The target is an EthD domain-containing protein from Corynespora cassiicola Philippines, and the sequence used here may represent a single domain of it. The binding site is a mostly helical surface that mixes aromatic and aliphatic side chains with charged ones. The binder is a 116-residue nanobody. All structures and binding effects described here come from computation, and none has been measured.

Target sequence: MGYTIFAIQTRKSELTPNQFMDYYDNVHIPILKECVGDAFPKKHSRYFVSRQPAEEGKEDKHVPVVFYCKPEEITYDVIAIMEFEDFEAFLRFHEAYDKNPRKAEMDADQASFVDFSKLKAVATEDPHVTER

Starting nanobody: EVQLVESGGGLVQAGGSLRLSCAASGSIFSDALVGWYRQAPGKQRVVVASIFPNGSTKYSNSVKGRFTISRDNAKNTVYLQMNSLKPEDTAVYYCWLLHGMGNFYWGQGTQVTVSS

Folding the sequences together gives this model.
């Protein structure tokens, strides 16, 4: 079936949600894909948290649209979903990244828009899907 | 930086057993996904076994039931107990450690040779 990782990521505090989304899609993904080539995940999906501008003068300038929780409980900005063909493909992706002659460039790229102190990643079971 | 040192390889007759050990340096071992893969001459590396921080394990079908992976977080060490060895298990065995993006390490490997 495959091997799927959820990465839960928070934007750097100096970025707006739109700057974060634009950088992720138009700068980070192309760099990563170019550097790791065939080791890139079969599918890389990004589900960005919807955020709206807050009232002027508020510390949190972009408030998440939430259900069943307080806005301050949602500190992340994206759930990135990486789907690999299998567990070996997942390991080859990390090997390709770590052995890359452009590793320092990729590290700096990620550090420019993601707050690593808040990064979480988890593997999931195979997707359980119900369609209409 | 993490260094990984494998030991315990050698020559053994078919049906025999070996226990591989891999000692990791540094402080990230207990939070890491660790495991073993092997490479036979002229073949691609294949994952043999892995063990997650919570103790969950995965095995390739070719070794399931014969090999057991375990970890000792106090000693920063991962083990591979290999029982009922077959000639097709002959390979260089590498331990590896993954702790997030950009933190994938492996050792220099240890040779396992199974004679018929």
């Amino acid at each position: 079936m495959g091997y799927t990782i959820f990465a839960i990521q928070t934007r750097k505090s100096e970025l707006t949600p739109n700057q974060f989304m634009d950088y992720y899609d138009n700068v980070h993904i192309p760099i990563l894909k170019e550097c790791v080539g065939d080791a890139f995940p079969k599918k890389h999906s990004r589900y960005f948290v919807s955020r709206q501008p807050a009232e002027e003068g508020k510390e949190d300038k972009h408030v998440p649209v939430v259900f069943y929780c307080k806005p301050e409980e949602i500190t992340y900005d994206v759930i990135a979903i990486m789907e690999f063909e299998d567990f070996e493909a997942f390991l080859r992706f990390h090997e390709a990244y770590d052995k890359n002659p452009r590793k320092a460039e990729m590290d700096a790229d990620q550090a420019s828009f993601v707050d690593f102190s808040k990064l979480k990643a988890v593997a999931t079971e195979d997707p359980h899907v119900t369609e209409r | 930086e993490v260094q990984l040192v494998e030991s315990g390889g050698g020559l053994v007759q078919a049906g025999g057993s070996l226990r591989l050990s891999c000692a990791a340096s540094g402080s990230i071992f207990s939070d890491a996904l660790v495991g073993w893969y092997r490479q036979a001459p002229g073949k691609q590396r294949v994952v043999v076994a892995s063990i997650f921080p919570n103790g969950s394990t995965k095995y390739s079908n070719s070794v399931k039931g014969r090999f057991t992976i375990s970890r000792d977080n106090a000693k920063n060490t991962v083990y591979l107990q290999m029982n009922s060895l077959k000639p097709e298990d002959t390979a260089v065995y590498y331990c590896w450690l993954l702790h997030g993006m950009g933190n994938f390490y492996w050792g220099q490997g240890t040779q396992v040779t199974v004679s018929s």

Residues are numbered sequentially along each chain, not by an antibody scheme, and every substitution is in the binder. In the starting model, binder Leu33 in CDR1 and Ser50 and Phe52 in CDR2 gather around target Phe87. From CDR3, Trp96 lies against target Phe87 and Leu91, Leu98 against Phe90 and His94, Met101 against Phe93, His94 and Tyr97, and Phe104 against His94, Glu95 and Asp98. In the framework, Arg45 forms a salt bridge with target Glu95, Val47 makes a backbone hydrogen bond with target Glu88, and Trp106 touches target Glu95 and Lys99. Each round modifies the running best, initially this design, and is compared with it.

Round 1 combines Leu33→Asn in CDR1 with Gly102→Glu in CDR3, and the modelled interaction gets much weaker. The variant has no reliable bound arrangement, so its contacts cannot be read. Leu33 offers a hydrocarbon surface to target Phe87, which a polar amide would replace poorly. Gly102 only grazes target Tyr97, Asp98 and Lys103, and glutamate would add bulk and a negative charge near that aspartate. Either change could be responsible.

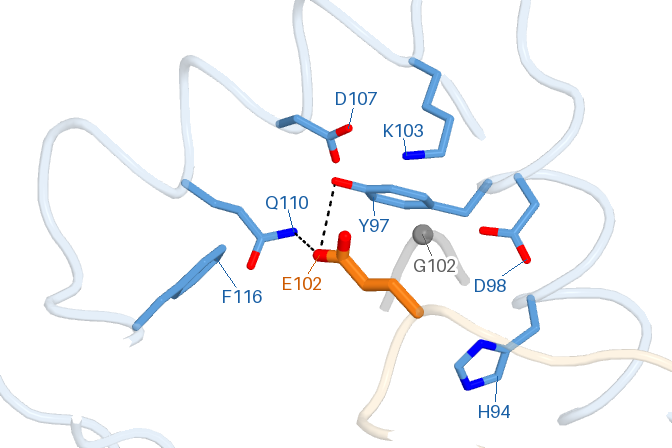
Gly102→Glu is shown near target His94, Tyr97, Asp98 and Lys103, with the old residue in gray, the new one in orange and target residues in blue. Dashes in these pictures mark polar contacts in a single prediction; the text follows the consensus of the predictions, so the two can differ.

Round 2 tries Leu33→Phe and Gly102→Trp, which come out far behind in the prediction. Again the binder cannot be placed with confidence. Both substitutions add large rings, one beside target Phe87 and the other where the loop passes target Tyr97 and Asp98 with no side chain at all. Crowding is a plausible cause, although this pair does not reveal at which position.

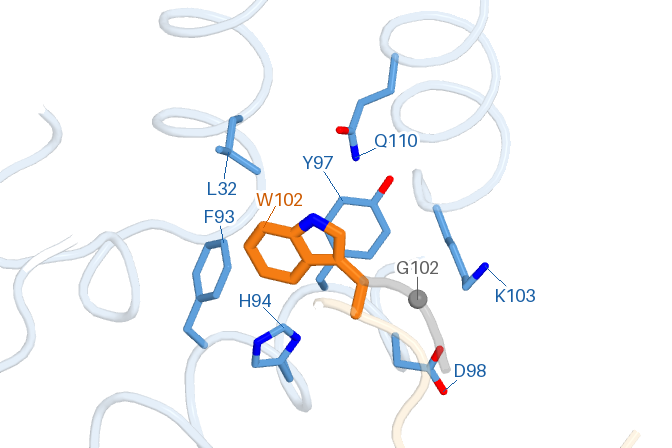
Gly102→Trp is laid onto the earlier design's pose, near target His94, Tyr97, Asp98 and Lys103.

Round 3 makes the single CDR3 substitution Leu98→Phe, which is predicted to be severely damaging. Leucine rests against target Phe90 and His94, whereas the phenylalanine variant yields no dependable complex. Because both side chains are hydrophobic, the likely problem is shape: a broad, rigid ring may not fit the space that a branched aliphatic group occupies.

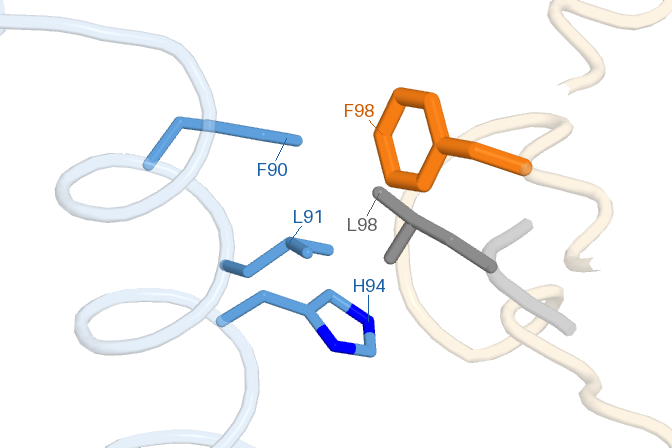
Leu98→Phe is shown with target Phe90, Leu91 and His94.

In round 4, Trp96→Phe accompanies Leu98→Phe in CDR3, and the pair falls well behind in the prediction. No trustworthy binding mode emerges. Trp96 covers target Phe87 and Leu91, and a smaller ring there evidently does not compensate for the larger residue at 98. Since Leu98→Phe is so costly alone, little can be concluded about Trp96→Phe itself.

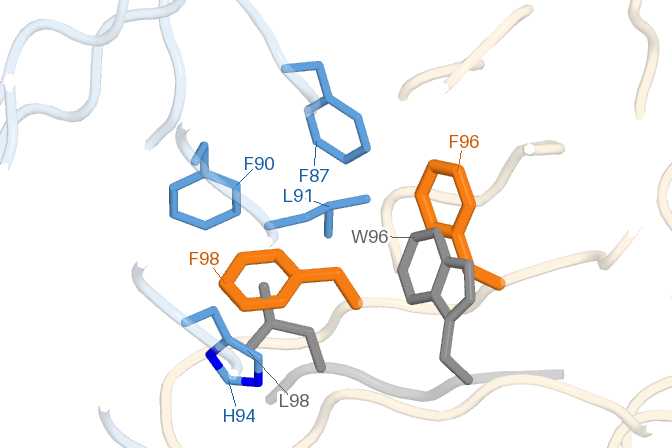
Leu98→Phe and Trp96→Phe are shown with target Phe87, Phe90, Leu91 and His94.

Round 5 alters CDR3 through Trp96→Arg, Leu98→Phe, Asn103→Ser and Phe104→Tyr. The modelled interaction is far weaker, and the binder's position is uncertain. Arginine would bring a charge to the nonpolar target residues Phe87 and Leu91. Tyrosine would add a hydroxyl where binder Phe104 meets target His94, Glu95 and Asp98, while serine shortens a residue that only brushes target Asp98. Leu98→Phe could account for the loss by itself, so the other substitutions cannot be judged individually.

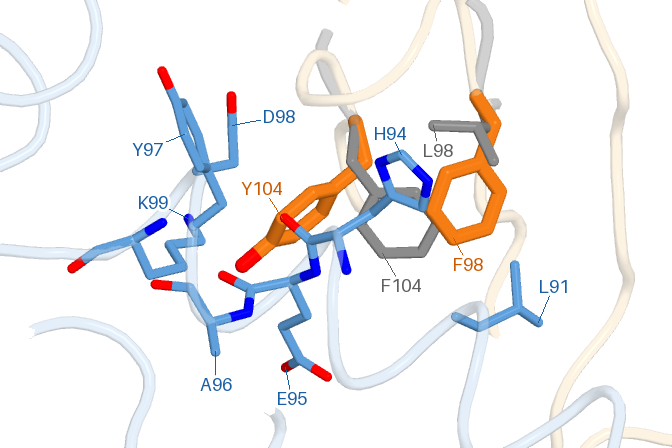
Phe104→Tyr and Leu98→Phe are laid onto the earlier design's pose, beside target Leu91, His94, Glu95 and Asp98.

Round 6 pairs Leu33→Thr with Ser50→Asp in CDR2, a combination predicted to be highly damaging. Both original residues contact target Phe87, and the variant has no well-defined placement. Threonine offers less hydrophobic surface than leucine, and aspartate would pay a cost for shedding water against an aromatic face. The result suggests that this ring needs less polar surroundings.

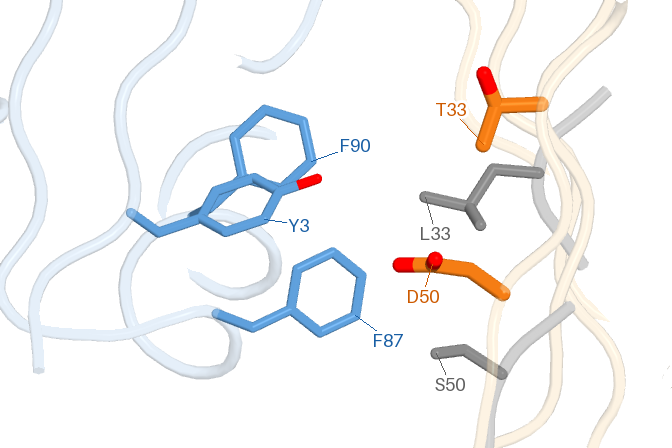
Ser50→Asp and Leu33→Thr are shown with target Tyr3, Phe87 and Phe90.

Round 7 introduces Gly100→Arg in CDR3, and the modelled interaction gets stronger. Glycine makes only glancing contact with target His94. Arginine keeps that contact and also reaches target Phe116, though just lightly. Its long side chain can lie along aromatic rings, but contacts this faint do not fully explain the gain. The variant becomes the running best.

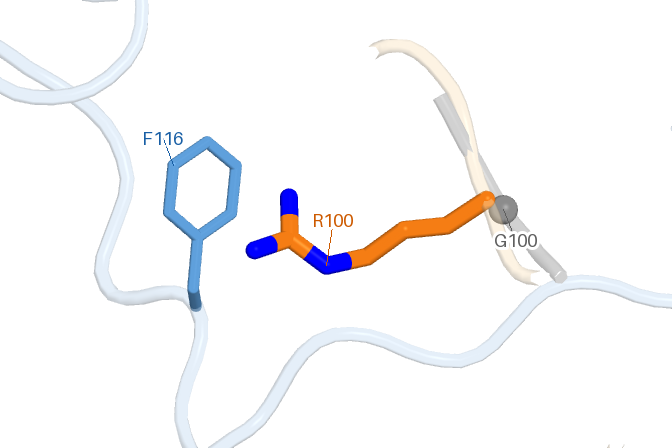
Gly100→Arg is shown with target Phe116.

With Leu33→Asp and Ser50→Arg, round 8 comes out far behind in the prediction. The original contacts with target Phe87 give way to a complex that cannot be modelled reliably. The new side chains have opposite charges, but both would probably be partly buried beside a nonpolar ring, and arginine needs much more room than serine.

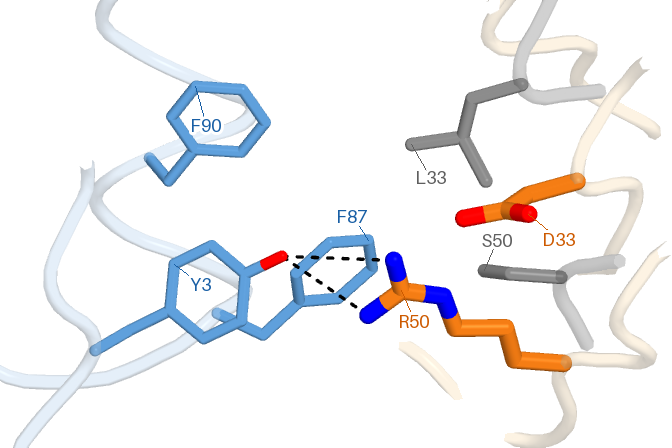
Ser50→Arg and Leu33→Asp are shown with target Tyr3, Phe87 and Phe90.

Round 9 tests Leu33→Phe alone, and the modelled interaction weakens sharply. Leucine sits against target Phe87, while phenylalanine leaves no credible bound arrangement. This substitution could therefore have been enough to cause the loss in round 2. Taken with the asparagine, threonine and aspartate variants, each of which carries a second change, it suggests that position 33 needs leucine's size and shape as well as its hydrophobicity.

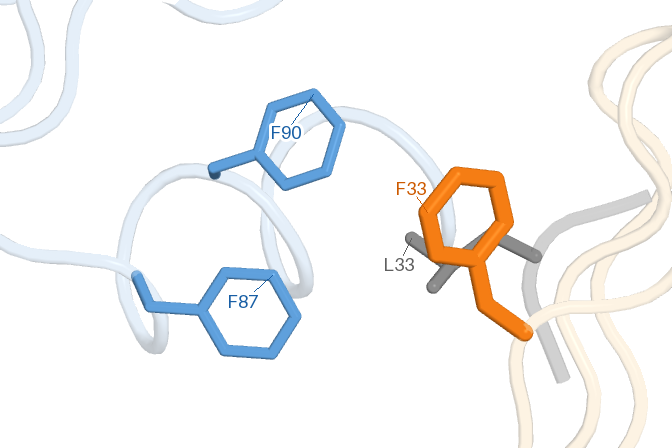
Leu33→Phe is shown with target Phe87 and Phe90.

Round 10 combines Lys58→Arg in CDR2 with Met101→Ile in CDR3, and together they are predicted to be advantageous. Arginine contacts target Phe87 as lysine does, keeping the positive charge while presenting a flatter end group. Isoleucine retains methionine's contacts with target Phe93, His94 and Tyr97 but loses one with Gln110. A less flexible hydrophobic side chain may be easier to settle against these rings, although the contacts show no obvious source for the gain and neither substitution is isolated. Both are carried forward.

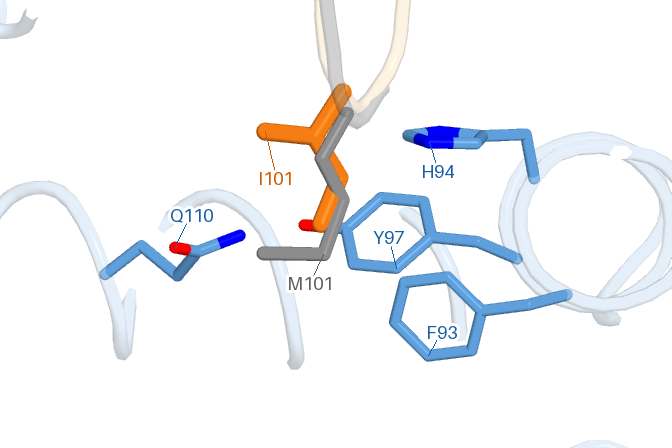
Met101→Ile is shown with target Phe93, His94, Tyr97 and Gln110.

In round 11, Phe52→Tyr and Ser56→Ala, both in CDR2, come out ahead in the prediction. In the running best, Phe52 only skims target Tyr3 and Phe87. The added hydroxyl of tyrosine forms a hydrogen bond with target Tyr3, whereas position 56 has no persistent target contact as either serine or alanine. Elsewhere, binder Arg100 settles against target Phe116. The new hydrogen bond is a reasonable explanation, but the two substitutions are not separated. This design becomes the running best.

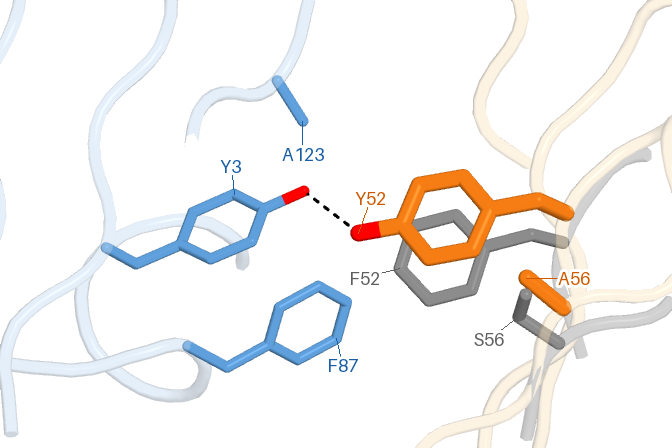
Phe52→Tyr and Ser56→Ala are shown with target Tyr3, Phe87 and Ala123.

Round 12 applies Tyr52→Phe and Gly55→Asp in CDR2, and the modelled interaction gets weaker. Without the hydroxyl, the hydrogen bond to target Tyr3 disappears and the ring returns to marginal contact with target Tyr3 and Phe87. Position 55 makes no lasting contact before or after, and binder Arg100 loses a contact with target Leu119. The result supports a role for the tyrosine hydroxyl, though a cost from Asp55 is not excluded. The running best keeps Tyr52.

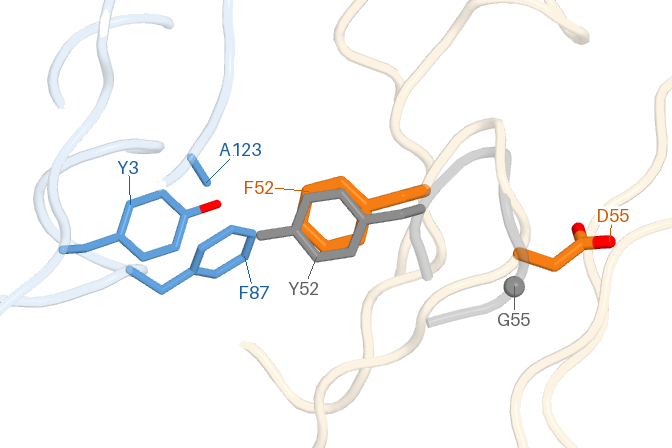
Tyr52→Phe and Gly55→Asp are shown with target Tyr3, Phe87 and Ala123.

Round 13 brings together Ala32→Ser in CDR1, Ser50→Ala, Gly55→Asp and Arg100→Gly, and the set comes out ahead in the prediction. Positions 32 and 55 have no stable contact with the target in either form. Ala50 stays against target Phe87, with a small nonpolar side chain that should suit the ring. Removing Arg100 gives up contacts with target Phe116 and Leu119, leaving a light touch on His94, and binder Ile101 loses contact with target Phe93. In exchange, binder Gly102 gains a backbone hydrogen bond with target His94, and binder Asn103 gains a hydrogen bond with target Lys103.

These shifts suggest that CDR3 seats differently, which might explain why arginine at 100 helps in round 7 yet is dispensable here. Asp55 now appears in both a weaker and a stronger modelled complex, and no single substitution can be credited. All four enter the running best.

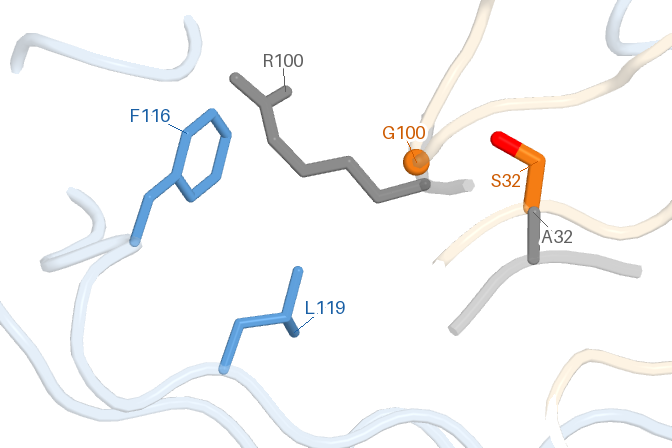
Arg100→Gly and Ala32→Ser are shown with target Phe116 and Leu119.

Round 14 makes Gly100→Gln, which is predicted to be damaging. The faint contact of glycine with target His94 is exchanged for an equally faint one with target Phe116, so contacts alone do not explain the loss. This version of the loop may benefit from glycine's backbone freedom, while glutamine may lack the reach that lets arginine contribute in earlier designs. Gly100 is retained.

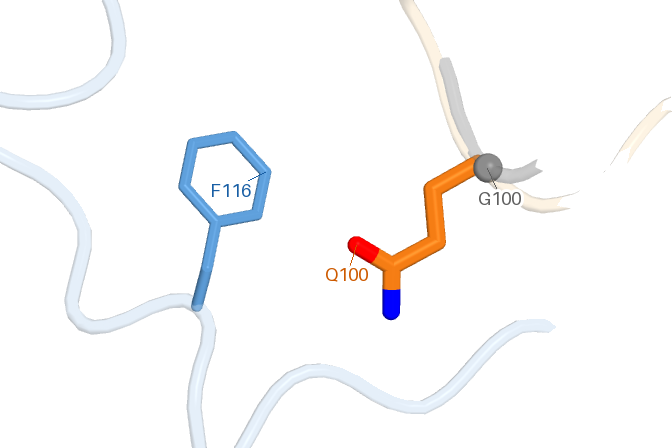
Gly100→Gln is shown with target Phe116.

Round 15 pairs Leu98→Gln with Gly102→Asn, and the modelled interaction becomes much weaker, with no convincing placement of the binder. Glutamine would put a polar amide where leucine meets target Phe90 and His94. Gly102 makes backbone hydrogen bonds with target His94 and Lys103 in the running best, and adding a side chain could disturb that close approach. The two effects cannot be distinguished, and neither substitution is kept.

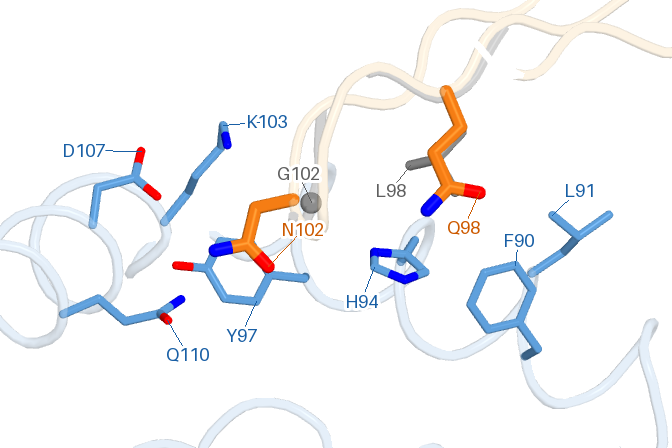
Gly102→Asn and Leu98→Gln are laid onto the earlier design's pose, near target Phe90, His94, Tyr97 and Lys103.

The best design overall is the one from round 13. It comes out far ahead of the starting nanobody in the prediction, and its interface is modelled with confidence. It differs from the start by Ala32→Ser, Ser50→Ala, Phe52→Tyr, Gly55→Asp, Ser56→Ala, Lys58→Arg and Met101→Ile.

Final nanobody: EVQLVESGGGLVQAGGSLRLSCAASGSIFSDSLVGWYRQAPGKQRVVVAAIYPNDATRYSNSVKGRFTISRDNAKNTVYLQMNSLKPEDTAVYYCWLLHGIGNFYWGQGTQVTVSS

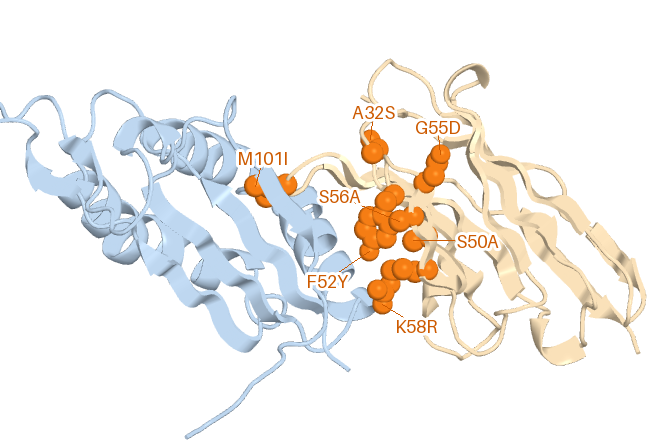
The final complex is shown with the target in pale blue, the binder in pale orange and the side chains that differ from the start as orange spheres.

For this target, the predictions favor a closely fitted hydrophobic surface over target Phe87, Phe90, Leu91 and His94. The clearest preferences are for leucine at binder positions 33 and 98, where phenylalanine alone causes a large predicted loss. Trp96, a small uncharged residue at 50 and Ile101 against target His94 and Tyr97 complete that surface, although none is tested in isolation. Binder Tyr37 adds contact with target Leu91, and Arg58 lies against target Tyr3 and Phe87.

Around this core, the favored design places specific polar partners: binder Tyr52 with target Tyr3, Gly102 with target His94 and Lys103, Asn103 with target Lys103, and Phe104 through a backbone hydrogen bond with target Asp98. It also preserves the framework links from Arg45 to target Glu95 and from Val47 to target Glu88. The choice at position 100 appears to depend on context, with glycine preferred to glutamine in the final loop. The predictions argue against larger rings or polar groups at 33 and 98, charges at 50 and any of the side chains tried at 102, with the caveat that only the phenylalanine substitutions at 33 and 98 are tested alone.